# Replacing residues in an antibody against a bacterial helix-turn-helix protein

The target is a putative DNA-binding helix-turn-helix protein from bacteria.

Target sequence: MTRDRTPDNLKAVGARLRAARLALGLSQKDLYEPLDVKAATWNHWESGKRLPDPMVMARLKELHGITTDWIYAGDASALPFALARTLMKAAS

Starting antibody Fv, with its heavy (HC) and light (LC) chains each numbered sequentially: VH: QVQLQESGPGLVKPSETLSLTCTVSGGIIRNYRWSWVRQPPGKGLEWIGYIFHSRSTNYNPSLKSRLTISVDMSKSQFSLTLSSATAADTAVYYCARGGTPYLYGILAYWGQGTLVTVSS VL: DIVMTQSPLSLPVTPGEPASISCRSSQSLLNDLGILQLAWYLQKPGQSPQLLIYLADDRFSGVPDRFSGSGSGTDFTLKISRVEAEDVGVYYCMQTLVTPNTFGQGTRLEIK

Modelled complex:
């Protein structure tokens, strides 16, 4: 099951959230503060301790183009081109 | 094509608040970092901080206790205040906008700079 | 804070010849994606700084191709293949990996 809440899957989701943020050159505060999310909650999402709230992730797409397909499934096909290219460059 | 212009008093007395405004042609777009940098006369550049998405700020720890950066979307302006000014705050102050959204840390476009002197 | 150290601090150059400016960081500028978060700026006399190079080796729009950047980890170089009179000014490197972002102390390039 690709969406299982196992520790490994939660870490992969958190890592993709962190990777998207870093590819945009943003701090955690740059993201969590406009979304009205507490710092500790955001850090738990990026570290894989908790699954990110899907409603907040939907707003993240609106604000920054980071798609839920990327966050939860690792599918970069709908990301803005510049963001997708930065993420693919890092994989090489 | 973005253009930035700093404005504010060129002379500030010690202990008073240094206050500057940056006017941005084309308006303030939330997805950019709107930054301040200063340069004491004859010295190098010092990063002050930025505001992102009209709310999220990140300040140089050396200035944080005295520093506020804010934005007025309706006037296409963002501002710097630095309370309790001292002679060490004498510098040319630059406002700057980041580059494309995915390169927010760079300072792609700069204002012309304005000298602020803190003197008795 | 990440300390950025430039050398040389003063660089007299004969027109038409190459120039090389070094910048060293107190810790690696690689982010978790393997991207080097280092930029170069030129401040011409009486002007505000202008961006030349970002991400260590990418030229900003409108920057002549005689400017090039390179580097790894903590050691970075800006090269000018053939210096022109308009290249005079102070060159700064800046790291953007952590806040506060920090600049090198500057390298003053002058024509002999």
């Amino acid at each position: 099951m690709t969406r299982d809440r196992t520790p490994d899957n939660l870490k992969a989701v958190g890592a993709r959230l962190r990777a998207a943020r870093l590819a945009l050159g943003l701090s955690q505060k740059d993201l969590y503060e406009p979304l009205d999310v507490k710092a500790a909650t955001w850090n738990h999402w990026e570290s894989g301790k908790r699954l990110p709230d899907p409603m907040v992730m939907a707003r993240l797409k609106e604000l920054h183009g980071i798609t839920t397909d990327w966050i939860y499934a690792g599918d970069a096909s709908a990301l803005p081109f510049a963001l997708a290219r930065t993420l693919m460059k890092a994989a090489s | 094509q973005v253009q930035l212009q700093e404005s504010g008093p060129g002379l500030v007395k010690p202990s008073e608040t240094l206050s500057l405004t940056c006017t941005v042609s084309g308006g303030i777009i939330r997805n950019y970092r709107w930054s301040w940098v200063r340069q004491p006369p004859g010295k190098g550049l010092e990063w002050i901080g930025y505001i992102f998405h009209s709310r999220s700020t990140n300040y140089n720890p050396s200035l944080k206790s005295r520093l506020t950066i804010s934005v007025d979307m309706s006037k296409s302006q963002f501002s710097l205040t630095l309370s309790s000014a001292t002679a060490a705050d004498t510098a040319v102050y630059y406002c700057a906008r980041g580059g494309t959204p995915y390169l927010y840390g760079i300072l792609a476009y700069w204002g012309q700079g304005t000298l602020v002197t803190v003197s008795s | 804070d990440i300390v950025m150290t430039q050398s040389p601090l003063s660089l007299p150059v004969t027109p038409g010849e190459p120039a090389s400016i070094s910048c060293r960081s107190s810790q690696s500028l690689l982010n978790d994606l393997g991207i080097l978060q280092l930029a170069w700026y030129l401040q011409k006399p009486g002007q505000s700084p202008q961006l030349l190079i970002y991400l260590a080796d990418d030229r900003f729009s409108g920057v002549p191709d005689r400017f090039s950047g390179s580097g790894s980890g903590t050691d970075f170089t800006l090269k000018i293949s053939r210096v022109e009179a308009e290249d005079v000014g102070v060159y700064y490197c800046m790291q953007t990996l952590v806040t506060p972002n920090t600049f090198g102390q500057g390298t003053r390039l002058e024509i002999k």

Every structure and binding effect here is a computed prediction, and none has been measured.

1. Is LC L33M+I35H predicted to strengthen or weaken binding? Neither; it stays about the same. In CDR-L1, Met33 keeps leucine's contacts with target Ala19, Leu22 and Ala23 and trades Ala90 for Leu87, plausibly because it is similarly flexible and nonpolar. LC Ile35 only grazes target Thr86, whereas histidine lies against Lys89 and hydrogen-bonds to its backbone. The new contacts bring no net benefit, so the starting design remains the template, the best design so far.

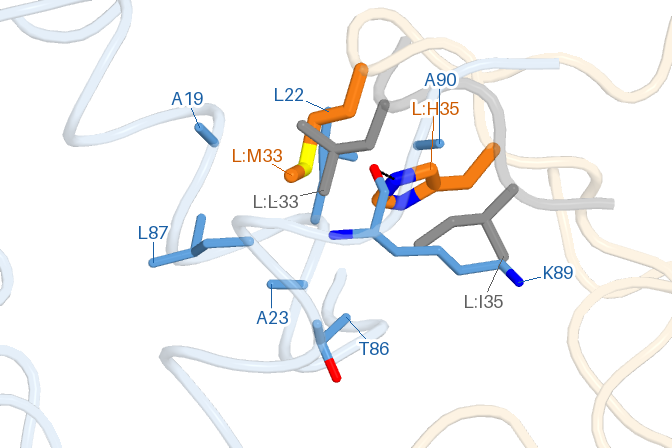
LC L33M+I35H near target Ala19, Leu22, Ala23 and Lys89, with old side chains gray, new ones orange and target residues blue. Dashes in these pictures mark polar contacts in a single prediction; only those that persist from model to model count as bonds in the text.

2. Is the predicted effect of HC Y102G on affinity positive, negative or null? Positive. This CDR-H3 tyrosine rests on target Leu24 and Ala82, which glycine merely brushes. Its HC neighbors step in: Pro101 meets target His64, Leu103 meets Ala82, and Tyr104 meets Leu24. The loop may be settling differently, but contacts with target Asp30 and Leu63 are also lost, so the gain is hard to explain. This mutant becomes the template.

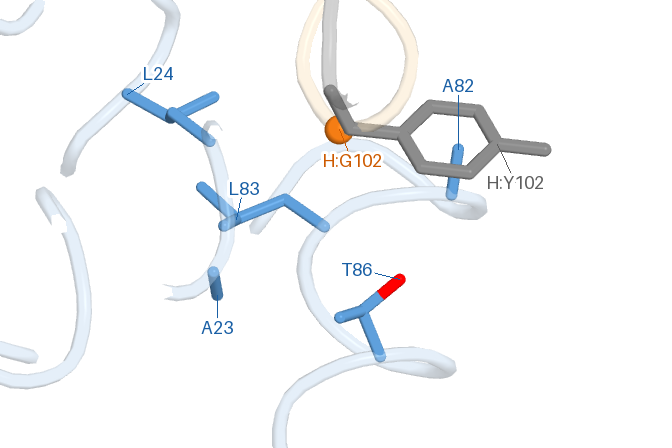
HC Y102G beside target Leu24 and Ala82.

3. Does HC P101A with LC L55F+D57S give better predicted affinity than the template? No, poorer. HC Ala101 loses proline's contact with target His64. In CDR-L2, position 55 loses its backbone hydrogen bond to target Lys89, and Ser57 cannot replace aspartate's salt bridge to that lysine. Letting go of Lys89 is a plausible cost, though no replacement is tested alone.

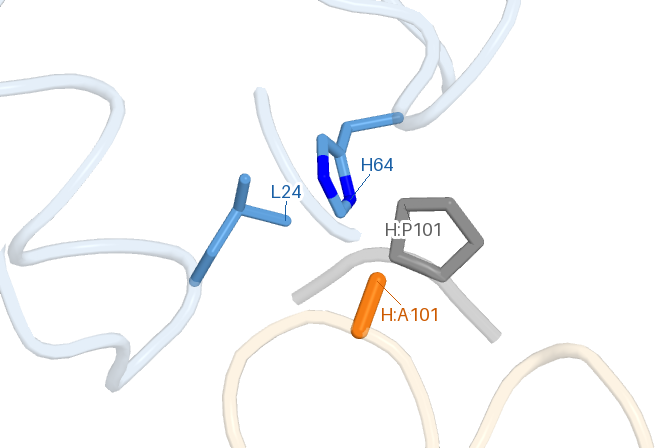
HC P101A with target Leu24 and His64.

4. Is predicted binding lost with HC N31D+F52Y? Yes, it declines. In CDR-H2, Tyr52 keeps phenylalanine's contact with target His64, adds a hydrogen bond to it, and reaches Asp30 and Pro34. In CDR-H1, Asn31 skims target Glu62 and Leu63, while Asp31 makes no lasting contact. A negative charge near Glu62 may be unwelcome, and the template stays.

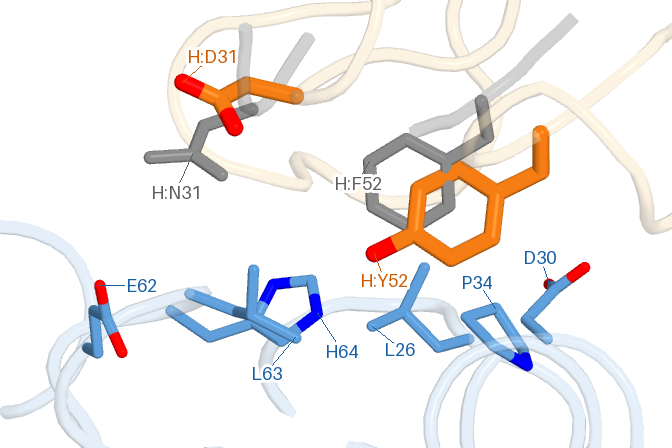
HC N31D+F52Y near target Asp30, Pro34, Glu62, Leu63 and His64.

5. Up, down or flat: predicted binding after HC R30N with LC N31Y+I35Y? Far down, and the complex can no longer be modelled reliably. In the template, HC Arg30 has no steady hold on the target, LC Asn31 hydrogen-bonds to the backbone of target Leu22, and LC Ile35 sits against target Ala23, Thr86 and Ala90. The tyrosines may crowd CDR-L1 against these helices, but that is only a guess.

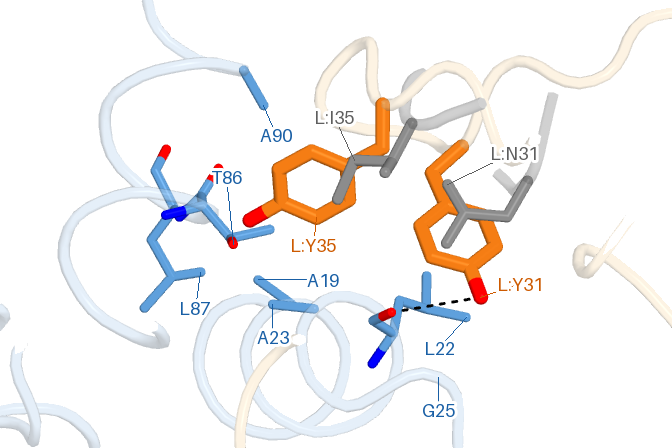
LC N31Y+I35Y with target Leu22, Ala23, Thr86 and Ala90.

6. True or false: LC N31V is predicted to bind less tightly than the template. True, by a wide margin, and its placement on the target becomes uncertain. Valine's branched, nonpolar side chain cannot make asparagine's hydrogen bond to the backbone of target Leu22. This replacement does the damage alone, suggesting that the site depends on asparagine's shape and polarity together.

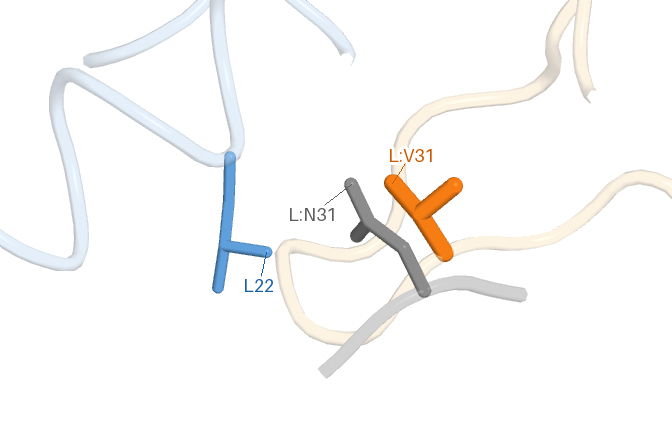
LC N31V next to target Leu22.

7. Is LC L33H+L55Y predicted to strengthen or weaken binding? To weaken it greatly, with no trustworthy model of the complex. LC Leu33 nestles among target Ala19, Leu22, Ala23 and Ala90, a nonpolar patch that probably suits a polar ring poorly. LC Leu55 makes a backbone hydrogen bond to target Lys89, and a bulkier tyrosine there could also contribute to the loss.

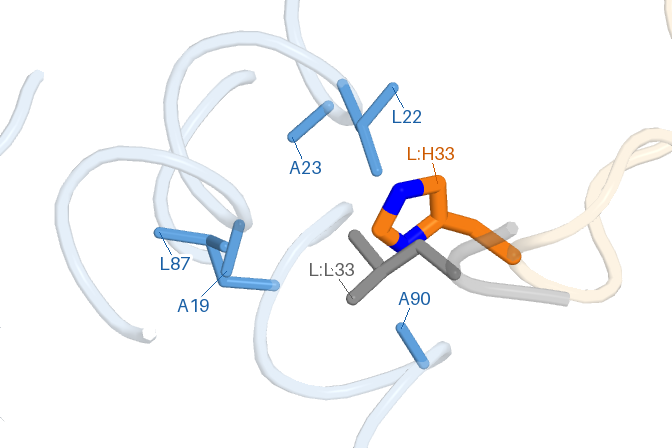
LC L33H among target Ala19, Leu22, Ala23 and Ala90.

8. Is the expected effect of HC F52L+P101R with LC L33F positive, negative or null? Strongly negative, and again no dependable binding arrangement emerges. HC Phe52 and Pro101 both lean on target His64, and their replacements remove an aromatic ring and add a long, charged side chain. LC Phe33 is nonpolar but may be too bulky for leucine's patch. Any of these could be responsible.

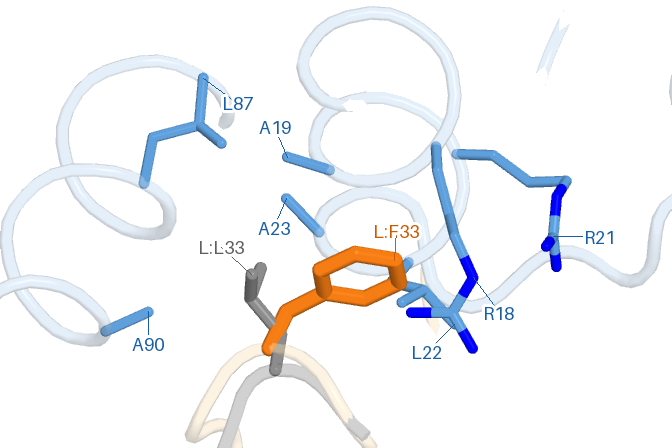
LC L33F, laid onto the template's pose, near target Ala19, Leu22, Ala23 and Ala90.

9. Does HC N31L+F52Y+G105N give better predicted affinity than the template? Yes, better. HC Tyr52 hydrogen-bonds to target His64 and spreads over Leu26, Asp30 and Pro34. HC Asn105 reaches target Gly25, where glycine made no steady contact, while HC Leu31, like the asparagine it replaces, touches only lightly. Since F52Y also appears in the weaker mutant 4, its companions evidently matter. All three replacements enter the template.

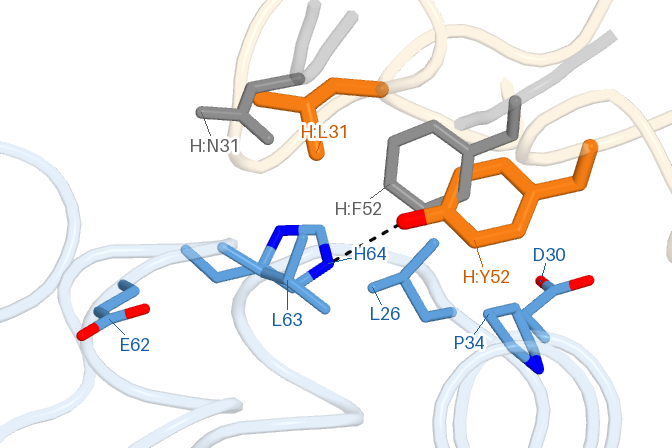
HC N31L+F52Y with target Leu26, Asp30, Pro34, Leu63 and His64.

10. Is predicted binding lost with HC Y52F+Y104H+N105D? Yes, it declines. Without its hydroxyl, HC Phe52 cannot hydrogen-bond to target His64, and it also leaves Pro34. HC His104 stays on target Leu24 and Leu26 but loses the His64 contact and the backbone hydrogen bond to Leu24. HC Asp105 still meets target Gly25, now carrying a charge. The lost hydrogen bonds may be part of the cost.

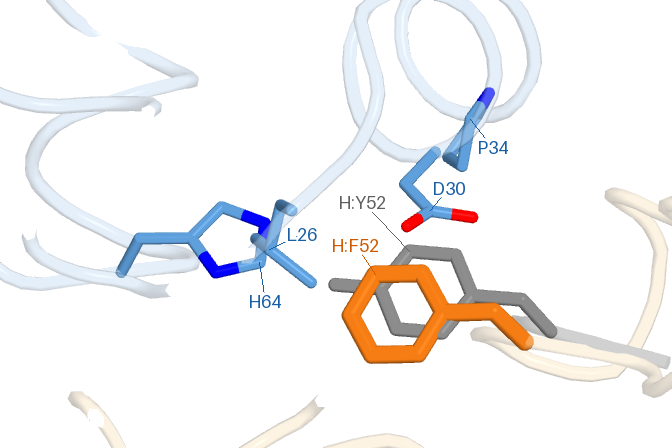
HC Y52F facing target Leu26, Asp30, Pro34 and His64.

11. Up, down or flat: modelled binding after HC Y50N with LC L33W? Sharply down. HC Tyr50 in CDR-H2 both presses against target Asp30 and hydrogen-bonds to it, while the shorter asparagine does neither. LC Trp33 stays on the nonpolar patch but exchanges target Ala23 for Leu87. The lost grip on Asp30 and the oversized ring are both plausible causes.

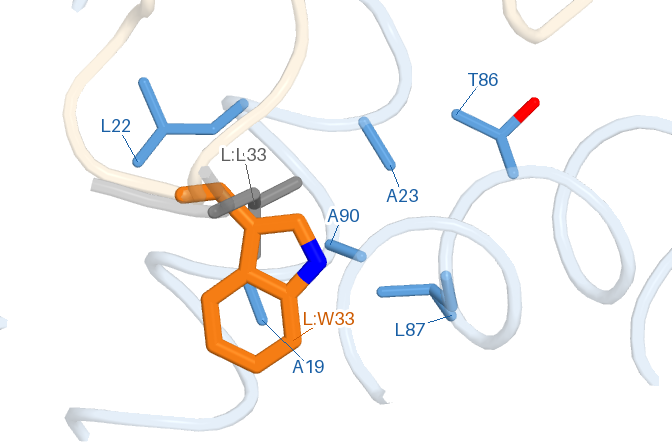
LC L33W against target Ala19, Leu22, Ala23, Leu87 and Ala90.

12. True or false: LC N31Q is expected to bind less tightly than the template. True. In this template LC Asn31 only brushes target Leu22, whereas the longer glutamine rests on it and hydrogen-bonds to its backbone. Those contacts look like an improvement and do not explain the decline. Making that hydrogen bond is evidently not enough.

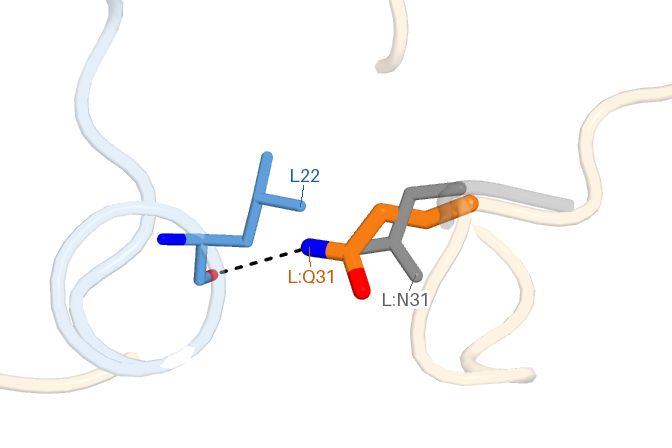
LC N31Q beside target Leu22.

13. Is HC G102Y with LC I35L predicted to strengthen or weaken binding? To strengthen it greatly. HC Gly102 offers a backbone hydrogen bond to target Leu24, while the restored tyrosine covers Leu24, Pro80 and Ala82. LC Leu35 settles on target Lys89 and Ala90, where isoleucine just grazed Thr86. Broader nonpolar contact probably helps, though neither replacement can claim the credit alone. Removing this tyrosine helped in mutant 2, so its value may depend on its surroundings. Both replacements join the template.

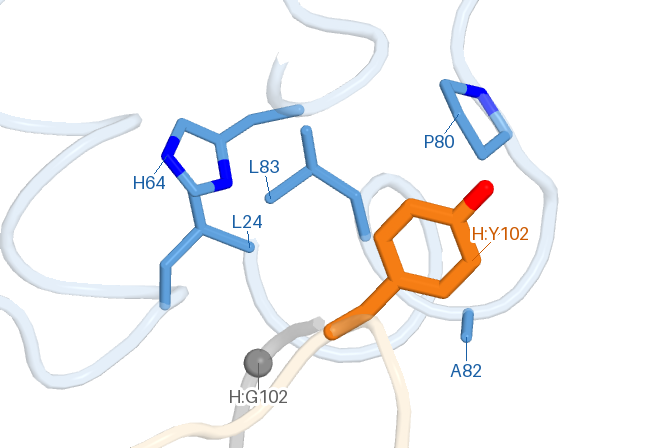
HC G102Y near target Leu24, Pro80 and Ala82, with the old binder laid onto the new pose.

14. Is the predicted effect of HC Y104N with LC D32E positive, negative or null? Essentially null. HC Asn104 gives up tyrosine's contacts with target His64, but keeps the backbone hydrogen bond to Leu24, adds another through its side chain, and still touches Leu26. LC Glu32 in CDR-L1 preserves aspartate's salt bridge to target Arg18. Gains and losses seem to balance, and the template is unchanged.

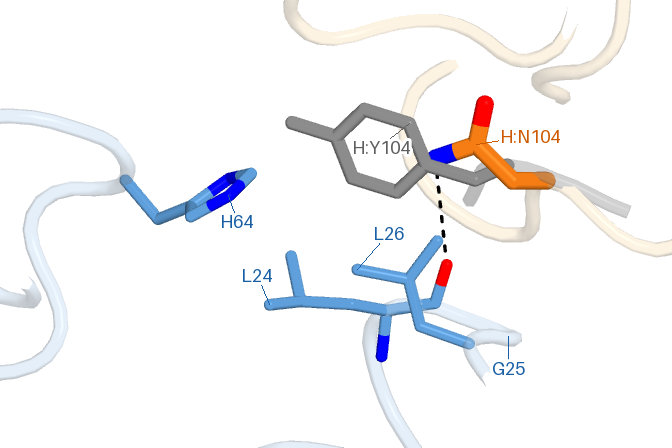
HC Y104N with target Leu24, Gly25, Leu26 and His64.

15. Does LC L33K give better predicted affinity than the template? No, far poorer, and no convincing complex is found. Lysine brings a positive charge to leucine's place among target Ala19, Leu22, Ala23 and Ala90. That patch offers no acidic partner, so burying the charge is probably costly.

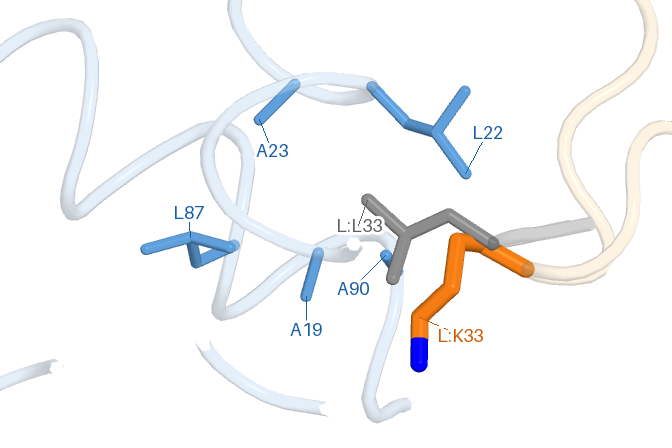
LC L33K at target Ala19, Leu22, Ala23 and Ala90.

The best design overall is mutant 13, with a confidently modelled interface and far better predicted binding than the start. It carries HC N31L+F52Y+G105N and LC I35L, with HC Tyr102 back in place.

Final sequence: VH: QVQLQESGPGLVKPSETLSLTCTVSGGIIRLYRWSWVRQPPGKGLEWIGYIYHSRSTNYNPSLKSRLTISVDMSKSQFSLTLSSATAADTAVYYCARGGTPYLYNILAYWGQGTLVTVSS VL: DIVMTQSPLSLPVTPGEPASISCRSSQSLLNDLGLLQLAWYLQKPGQSPQLLIYLADDRFSGVPDRFSGSGSGTDFTLKISRVEAEDVGVYYCMQTLVTPNTFGQGTRLEIK

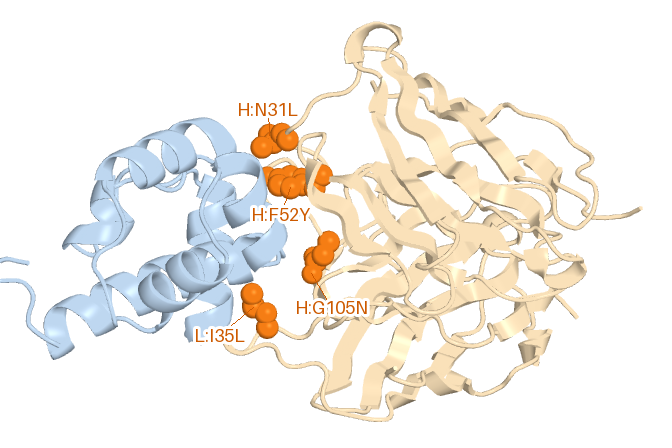
The whole final complex, with the target pale blue, the binder pale orange, and side chains that differ from the start as orange spheres.

On the light chain, the predictions favor a flexible, medium-sized nonpolar residue at LC 33, facing target Ala19, Leu22 and Ala23. Leucine fits and methionine appears tolerated, while lysine and every mutant with a ring there fare badly. They also favor asparagine at LC 31 over valine or glutamine, and leucine at LC 35 against target Lys89 and Ala90. Acidic side chains meet the target's positive charges: LC 32 pairs with Arg18, LC 57 with Lys89, and LC 58 with Arg85 and Lys89.

On the heavy chain, the favored design holds target Asp30 with HC Arg33, Tyr50 and Ser56, and target Asp36 with HC Arg55. HC Tyr52 spans target Leu26, Pro34 and His64, and HC Tyr102 covers Leu24, Pro80 and Ala82, though both were selected alongside other replacements. HC 104 bonds to target Leu24 through its backbone and appears to accept tyrosine or asparagine. The predictions argue most strongly against charge or extra bulk at LC 33 and against replacing LC Asn31.